# Shaping a helical minibinder against a Mut7-C RNase domain protein

## The target and its site

The target is a bacterial Mut7-C RNase domain-containing protein, and the sequence used here may represent just one domain of it.

Target sequence: MENSVADTKIRFIADEMLGKLAKWLRILGYDTIYYREKGDNGLIQRALDENRIILTRDTKLSERKLARKCLLIKSENFWKQFEQVIKELDLDIKNKLFTRCLVCNSELIYVEKESIKEQVPEYTYQNQTNFYKCPNCERIYWAGTHRESMADLINKW

The starting design is a helical minibinder of 92 residues: MSESEKRALFQEALAEARAIYKLLKELLATGDIDDSDRKILSQVLALFEEIDKDVFNEDSDRLFEVWEILEDLQETYVNIKRKLLRRRRRRQ

Modelled complex:
Amino acid sequence: MENSVADTKIRFIADEMLGKLAKWLRILGYDTIYYREKGDNGLIQRALDENRIILTRDTKLSERKLARKCLLIKSENFWKQFEQVIKELDLDIKNKLFTRCLVCNSELIYVEKESIKEQVPEYTYQNQTNFYKCPNCERIYWAGTHRESMADLINKW
Amino acid sequence: MSESEKRALFQEALAEARAIYKLLKELLATGDIDDSDRKILSQVLALFEEIDKDVFNEDSDRLFEVWEILEDLQETYVNIKRKLLRRRRRRQ
Repeated sequence: MENSVADTKIRFIADEMLGKLAKWLRILGYDTIYYREKGDNGLIQRALDENRIILTRDTKLSERKLARKCLLIKSENFWKQFEQVIKELDLDIKNKLFTRCLVCNSELIYVEKESIKEQVPEYTYQNQTNFYKCPNCERIYWAGTHRESMADLINKW
Repeated sequence: MSESEKRALFQEALAEARAIYKLLKELLATGDIDDSDRKILSQVLALFEEIDKDVFNEDSDRLFEVWEILEDLQETYVNIKRKLLRRRRRRQ
């Protein structure tokens, strides 16, 4: 039985044409499925089952009656796609940054620096304090210079 | 965001990517890497080499492209090093 804390967050499912958008929504910290299976019916069913907003550029998909929560992505340009989703859904762009695995969509966990020694470049190990790990796929993340720059860019929005 | 700010971020990300690219090239040349990982590594390196050839293209989409390849380079490094460390421990 699901407890009352489920469904307190906006969740997404993006079709196969929106892989970059899905990745960047994960960067913002949103649970986002990048759906690459065959057939629109499977995508719609998963969206219904998991209470996800469908992100698509396919007008016919967006017009399906069962696609009840759907956002039709208007532009081919990534920046405009990202801006559209953020603005139309009034997304929190500041407080959940970098909390989610970009590949497998799991929430990241803090790990002690010593536990990942030799798994990252030596210059990274020496210069970075905080490391995070995906508990599903074991990818290691850290706040390098580029992630600091991403955060600064996003915070100016 | 100004053009000069985007250019600065692009150069910063490119410098970071070049550093880890060099480590990955060394790892490809000297590492005991299985065939599937070697193929993935070669593909990621080739993608970065294409981006690195066109350093004067300052399109805003290029910044995200460099950031994405940097994430891919870092992830590839971590994955391969983890596997190499686990193999060495099992053989001891």

The site on the target runs from a helical region bearing Lys20, Lys23, Trp24, Trp79 and Leu153, past His146 and Phe98 at its centre, to the strand Glu138–Tyr141 and the neighbouring segment Glu118–Pro121. The binder meets it mainly through its third helix, with some help from the first.

All structures and binding effects described here are computational predictions, and none is an experimental observation. Each variant changes the binder and is compared with the reference, the best design up to that point.

## The strand edge and the helical end

The first variant combines p.Ser60Ala and p.Val78Thr. Binder Ser60 only grazes target Trp79, while Val78 rests on target Ile140 and Trp142. After these changes, the binder is predicted to gain affinity over the starting design, and both are carried forward. Ala60 makes no lasting contact, whereas Thr78 retains valine's partners and adds a hydrogen bond to the Ile140 backbone. A hydroxyl on a valine-sized side chain plausibly suits this strand edge, although alanine's helix preference may also contribute.

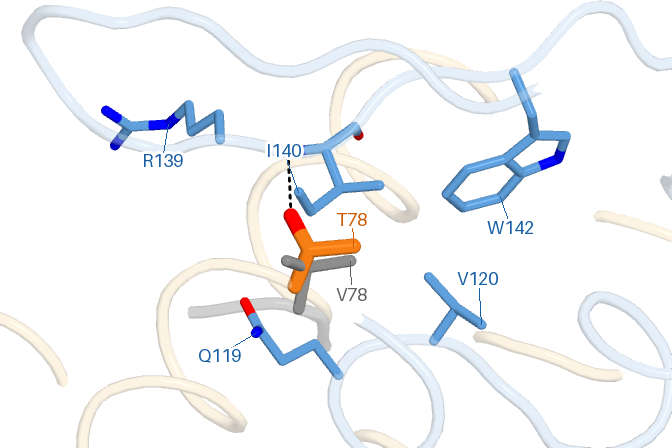
The p.Val78Thr change beside target Ile140 and Trp142, with the old side chain in gray, the new one in orange and target residues in blue. Dashes in these pictures mark polar contacts in a single prediction; the text follows the consensus of the predictions, so the two can differ.

The next variant, p.Thr78Met with p.Leu85Glu, replaces that threonine and a leucine lying against target Glu118 and Gln119. Were the binder to take on this pair, the expected result would be a large loss of binding. Met78 reaches target Val120 but gives up the backbone hydrogen bond, and Glu85 has no stable partner. Both the missing bond and an acid placed near Glu118 are plausible causes.

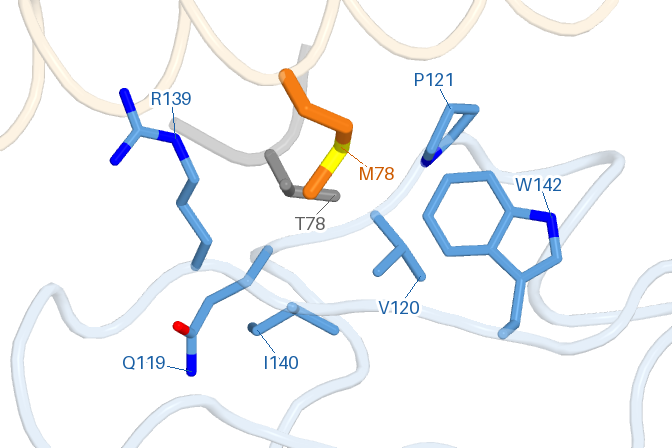
The p.Thr78Met change beside target Val120, Ile140 and Trp142.

The changes p.Phe64Met and p.Tyr77Glu remove two aromatic rings, the first seated among target Trp24, Trp79 and Leu153, the second against target Val120 and Pro121. Modelling suggests that the pair greatly loosens binding. The binder cannot be placed reliably, so no new contacts can be described, but it may be unable to spare hydrophobic surface at both ends of the site.

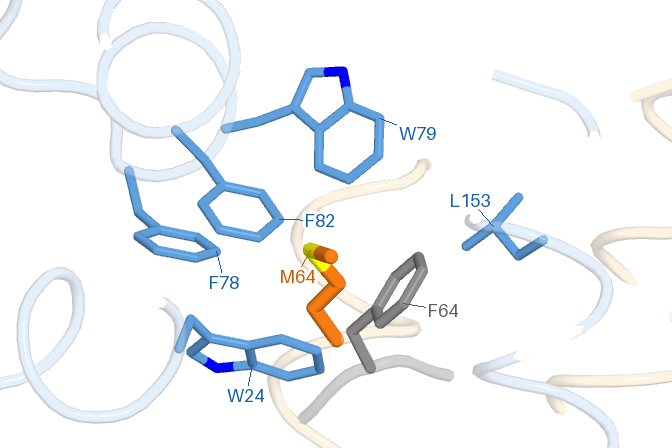
The p.Phe64Met change with target Trp24, Trp79 and Leu153.

Another variant enlarges the same phenylalanine through p.Phe64Trp, while p.Leu85Pro replaces the leucine beside target Glu118 and Gln119. Against the target, this makes for a worse predicted binder. Trp64 keeps the old ring's partners, but Pro85 disengages and binder Glu68 loses its salt bridge to target Lys23. Proline may disturb the helix, or the larger ring may displace it.

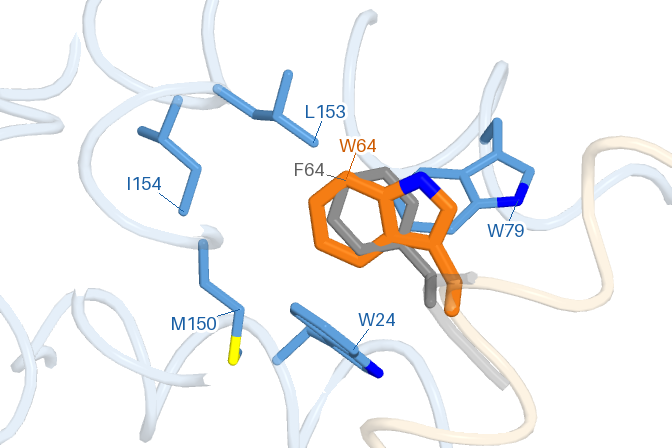
The p.Phe64Trp change among target Trp24, Trp79 and Leu153.

## The centre of the site and its flanks

The changes p.Asp61Glu, p.Glu71Ala and p.Gln74Met come together. In the reference, binder Asp61 hydrogen-bonds to target Trp79, and Gln74 lies on target Trp142. Binder Glu71 touches target Leu102, hydrogen-bonds to His146 and forms a salt bridge with Arg147. What happens to predicted binding is that it goes up, and this variant becomes the reference. Glu61 both bonds to and lies against target Trp79, Ala71 meets target Phe98, and Met74 spans target Tyr141 and Trp142. Nonpolar contact with these rings may outweigh the lost polar interactions, though no single change can be credited.

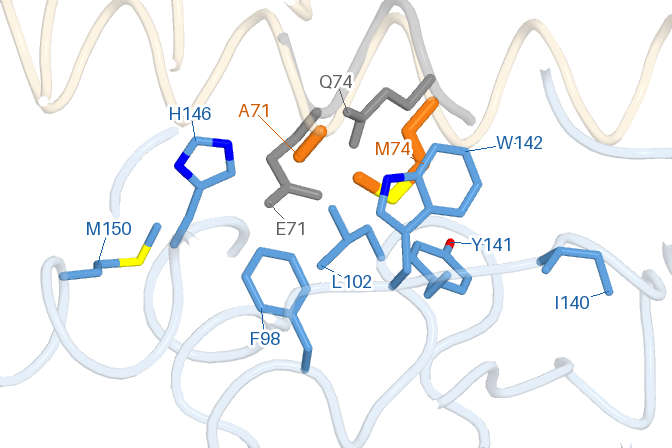
The p.Glu71Ala and p.Gln74Met changes near target Phe98, Tyr141, Trp142 and His146.

Next, p.Leu9Phe alters a first-helix contact with target Ser149, and p.Glu61Asp shortens the acid bonded to target Trp79. After these changes, the binder is expected to show a large loss in affinity. Phe9 finds no additional partner, Asp61 scarcely reaches the tryptophan, and binder Trp67 no longer rests on target His146. The shorter acid may matter, or the bulky ring may unsettle the adjacent interface.

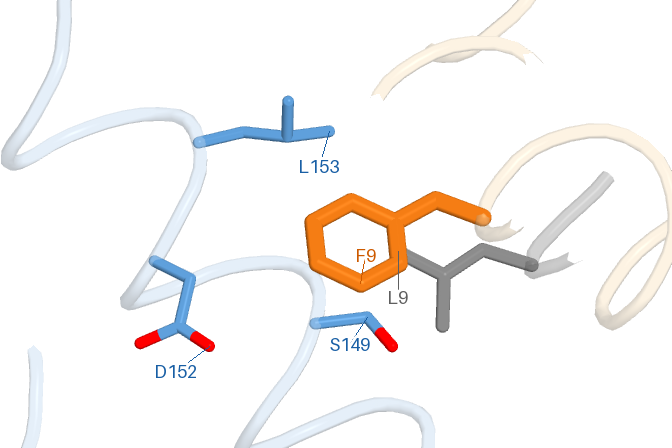
The p.Leu9Phe change beside target Ser149, Asp152 and Leu153.

A further variant carries p.Leu70Asn, p.Glu75Leu and p.Arg89Gln. Binder Leu70 leans on target His146, Glu75 contacts target Val103 and Tyr141 while pairing with Arg139, and Arg89 brushes target Glu118. Were the binder to adopt all three, the predicted result would be a loss of binding. Asn70 hardly reaches His146, Leu75 touches target Leu102, Arg139 and Tyr141 without a salt bridge, and Gln89 makes no lasting contact. Reduced packing at the histidine is one possible cause.

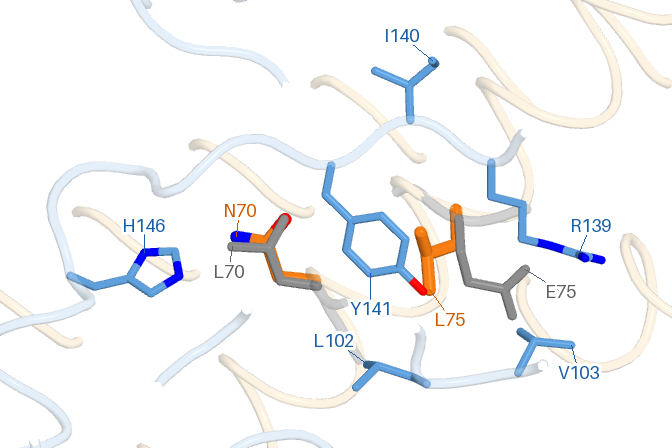
The p.Glu75Leu and p.Leu70Asn changes near target Leu102, Arg139, Tyr141 and His146.

The pair p.Leu70Trp and p.Glu75Ala revisits the leucine on target His146 and the acid paired with target Arg139. The modelled complex suggests that it tightens binding, and both changes enter the reference. Trp70 extends across target Phe98, Ala143 and His146, while Ala75 touches Tyr141 and hydrogen-bonds through its backbone to Arg139. Binder Thr78 also gains a backbone hydrogen bond to target Gln119. The indole probably covers surface that leucine cannot reach, and alanine may let the helix settle against the strand.

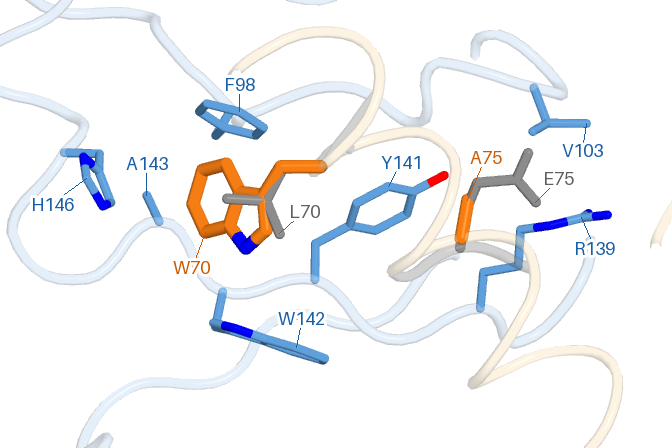
The p.Glu75Ala and p.Leu70Trp changes near target Phe98, Arg139, Tyr141, Ala143 and His146.

## Along the strand and around target His146

With p.Met74Gln and p.Asn79Asp, the residues replaced are a methionine on target Tyr141 and Trp142 and an asparagine against target Arg139. This makes for an essentially unchanged binder in the predictions, and the reference stands. Gln74 exchanges the Tyr141 contact for a hydrogen bond to the Trp142 backbone, and binder Asp79 forms a salt bridge with Arg139. These polar gains may only repay the cost of shedding water and losing packing.

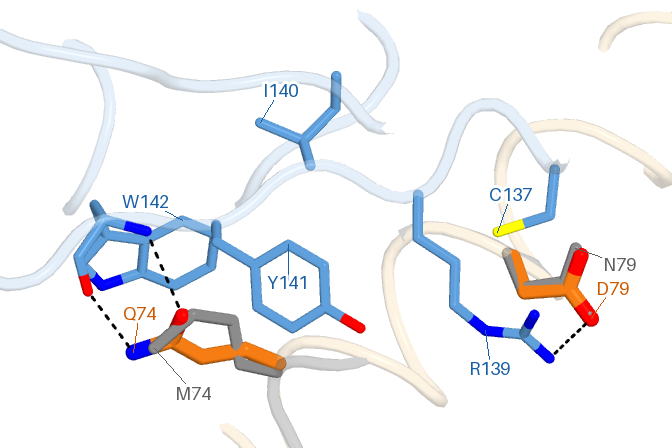
The p.Met74Gln and p.Asn79Asp changes beside target Arg139, Tyr141 and Trp142.

The same p.Met74Gln change next accompanies p.Trp67Phe and p.Ala71Met. Binder Trp67 hydrogen-bonds to target His146 and also contacts Ser149, Met150 and Leu153, while Ala71 touches target Phe98. Computed binding stays about where it is, so the changes are not retained. Phe67 keeps only His146 and Met150 as partners, Met71 reaches target Ile27, Phe98, Leu102 and Ala143, and Gln74 again bonds to the Trp142 backbone. There appears to be room for a longer nonpolar side chain at binder position 71.

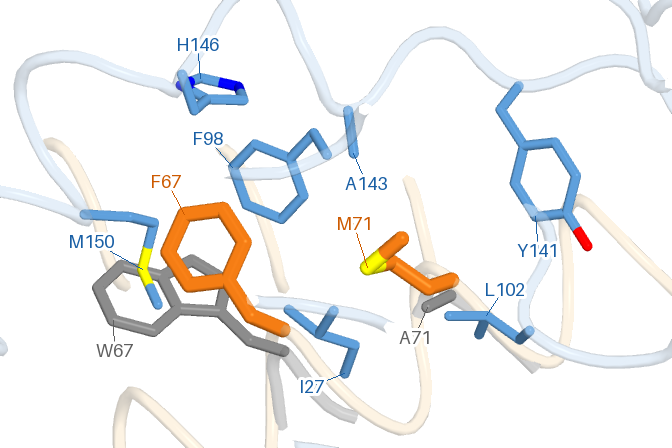
The p.Trp67Phe and p.Ala71Met changes among target Ile27, Phe98, Leu102, His146 and Met150.

The changes p.Glu12Phe and p.Trp70Glu both replace residues touching target His146, with the tryptophan also covering Phe98 and Ala143. After this exchange, the binder is predicted to show a large loss in affinity. Both new residues contact His146, and Glu70 hydrogen-bonds to it, but neither binder position 70 nor Ala71 now touches Phe98. Replacing a broad ring with a charge beside this nonpolar surface is a likely cause, although Phe12 may share responsibility.

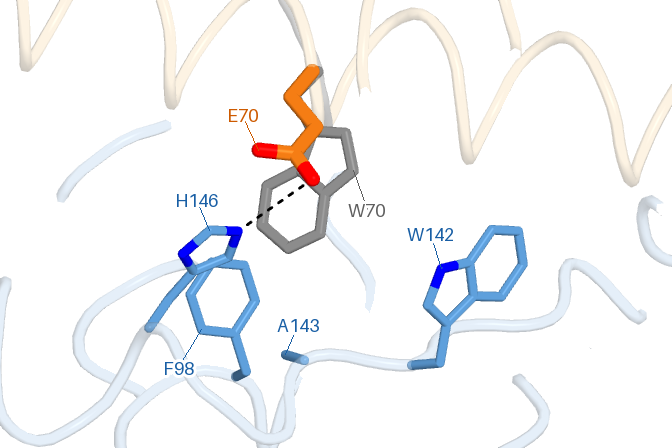
The p.Trp70Glu change beside target Phe98, Ala143 and His146.

Another variant joins p.Leu47Arg, p.Met74Gln and p.Arg82Asn. Binder Leu47, in the second helix, has no regular target partner. Met74 lies on target Tyr141 and Trp142, and binder Arg82 contacts target Gln119 and Glu138 while bonding to the Cys137 backbone. Were the binder to take these on, the expected result would be little change in binding, and the reference is kept. Arg47 approaches the like-charged target Lys23, Gln74 repeats its backbone bond, and Asn82 hydrogen-bonds to Glu138. The effects may be individually small or may cancel.

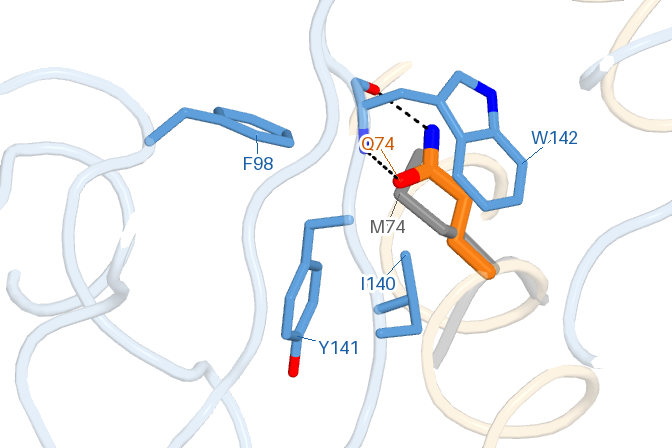
The p.Met74Gln change beside target Tyr141 and Trp142.

The set p.Ile69Val, p.Trp70Asn and p.Lys81Met alters an isoleucine without lasting target contact, the tryptophan over target Phe98, Ala143 and His146, and a lysine against target Gln119. The modelled complex suggests that it loosens binding. Val69 remains uninvolved and Met81 keeps the Gln119 contact, but Asn70 disengages and binder Ala71 again loses Phe98. Removal of the indole is therefore the most plausible explanation.

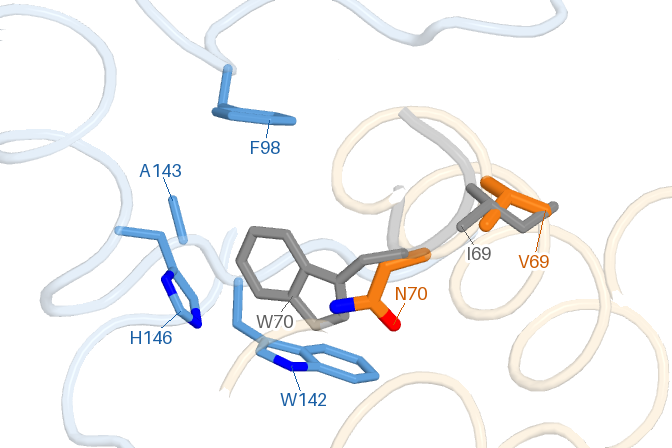
The p.Trp70Asn and p.Ile69Val changes with target Phe98, Ala143 and His146.

The pair p.Trp67Phe and p.Met74Gln now appears with binder Ala71 intact, replacing the tryptophan that spans target His146 to Leu153 and the methionine on Tyr141 and Trp142. Against the target, this makes for a binder of about the same predicted strength, and the reference stays. Phe67 again has a smaller footprint, and Gln74 forms its backbone bond. Since the outcome is similar with and without p.Ala71Met, that methionine's extra contacts appear to add little.

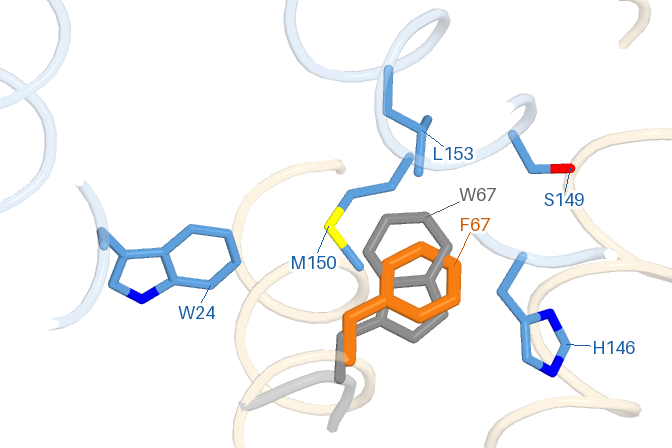
The p.Trp67Phe change near target His146, Ser149, Met150 and Leu153.

## The two ends of the interface

The changes p.Leu9Tyr, p.Phe64Leu and p.Tyr77Arg affect both ends of the site. Binder Leu9 touches target Ser149, Phe64 nestles among target Trp24, Trp79, Leu153, Ile154 and Trp157, and Tyr77 covers target Val120 and Pro121. What happens to predicted binding is that it goes down. Tyr9 hydrogen-bonds to target Asp152 and Arg77 to the Gln119 backbone, but Arg77 loses Val120. Leu64 gains target Phe82 while losing Ile154 and Trp157. The new bonds may not compensate for the lost aromatic packing, and a ring at position 9 may itself be costly.

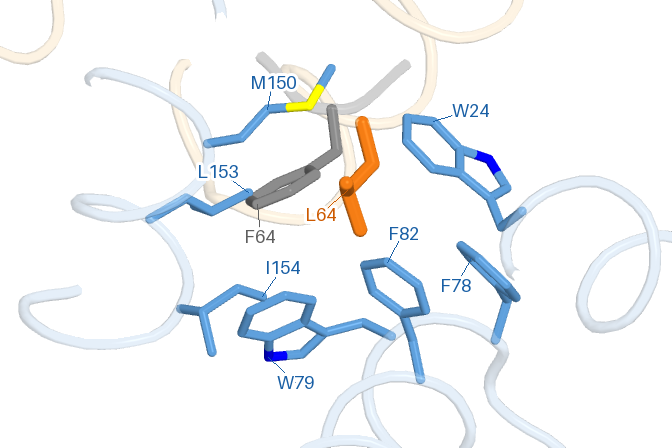
The p.Phe64Leu change among target Trp24, Trp79, Phe82 and Leu153.

The next combination is p.Ala13Gly, p.Glu68Ile and p.Met74Asp. Binder Ala13 skims target His146, Glu68 forms salt bridges with target Lys20 and Lys23 and a hydrogen bond with Trp24, and Met74 rests on target Tyr141 and Trp142. After these changes, a large loss in affinity is predicted. Gly13 grazes target Met150, Ile68 makes only nonpolar contacts with target Trp24 and Ile27, and Asp74 loses Tyr141 but pairs with target Arg147. Binder Glu61 and Trp67 also lose their hydrogen bonds to the target. The broken polar network may explain the result, as may a charge beside aromatic surface or a helix-weakening glycine.

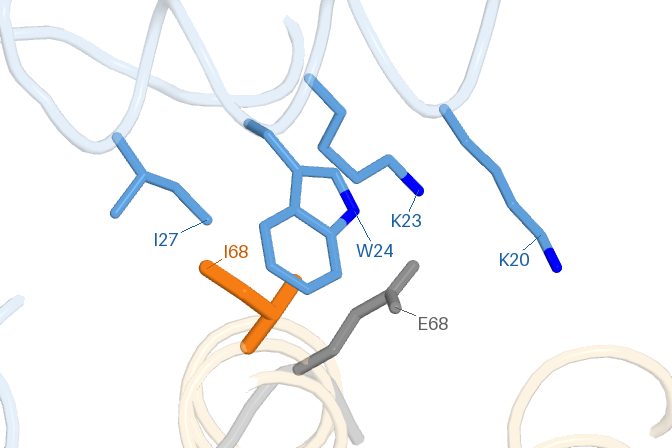
The p.Glu68Ile change beside target Lys20, Lys23, Trp24 and Ile27.

With p.Glu61Asp and p.Arg88Tyr, the binder shortens the acid bonded to target Trp79 and replaces an arginine paired with target Glu118. Were it to adopt both, predicted binding would hardly change, so the reference is retained. Asp61 still touches the tryptophan but lacks the hydrogen bond, and Tyr88 has no stable partner. Both polar interactions thus seem dispensable here. This points toward p.Leu9Phe in the earlier loss involving p.Glu61Asp, although the reference differs.

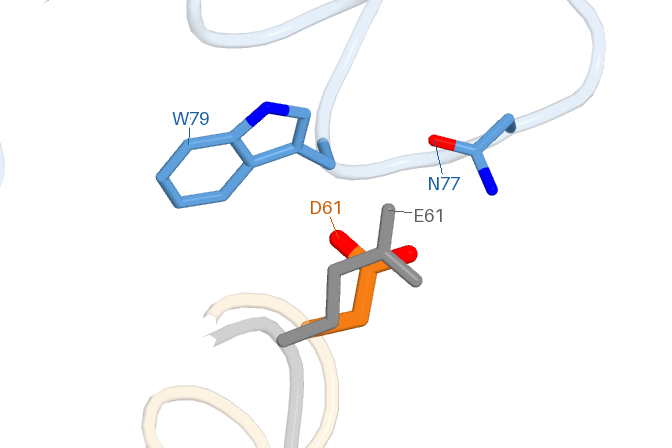
The p.Glu61Asp change beside target Asn77 and Trp79.

## The interface as a whole

The best design overall carries p.Ser60Ala, p.Asp61Glu, p.Leu70Trp, p.Glu71Ala, p.Gln74Met, p.Glu75Ala and p.Val78Thr. It is predicted to bind far better than the starting design, and its interface is modelled with confidence.

Final sequence: MSESEKRALFQEALAEARAIYKLLKELLATGDIDDSDRKILSQVLALFEEIDKDVFNEDAERLFEVWEIWADLMATYTNIKRKLLRRRRRRQ

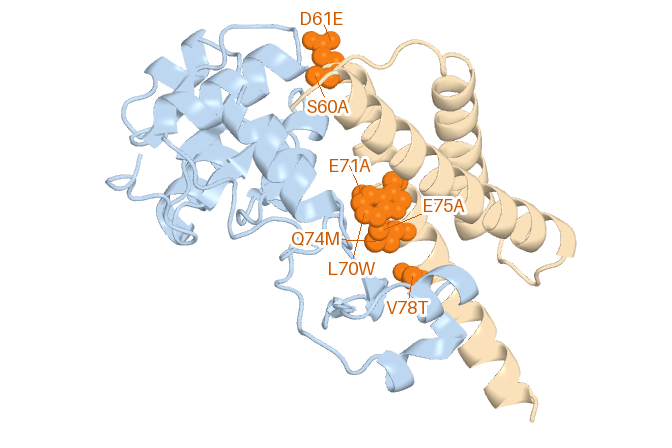
The final complex, with the target in pale blue, the binder in pale orange and side chains that differ from the start as orange spheres.

Because changes arrive in groups, preferences at single positions remain inferences. The predictions favour a third helix with well-spaced aromatic residues: binder Phe64 among target Trp24, Trp79 and Leu153, Trp70 across target Phe98, Ala143 and His146, and Tyr77 on target Val120 and Pro121. The favoured polar contacts come from binder Glu68, facing target Lys20 and Lys23, and Thr78, bonded to the target Ile140 backbone.

Other binder positions allow more choice. Alanine serves at 71 and 75 without the original salt bridges. In the combinations examined, position 67 accepts tryptophan or phenylalanine, 71 also accepts methionine, and 74 accepts methionine or glutamine. The predictions argue against asparagine or glutamate at 70, removal of the rings at 64 and 77, and loss of the acid at 68. They also suggest caution with aspartate at 74, methionine at 78, aromatic residues at 9, and glutamate or proline at 85.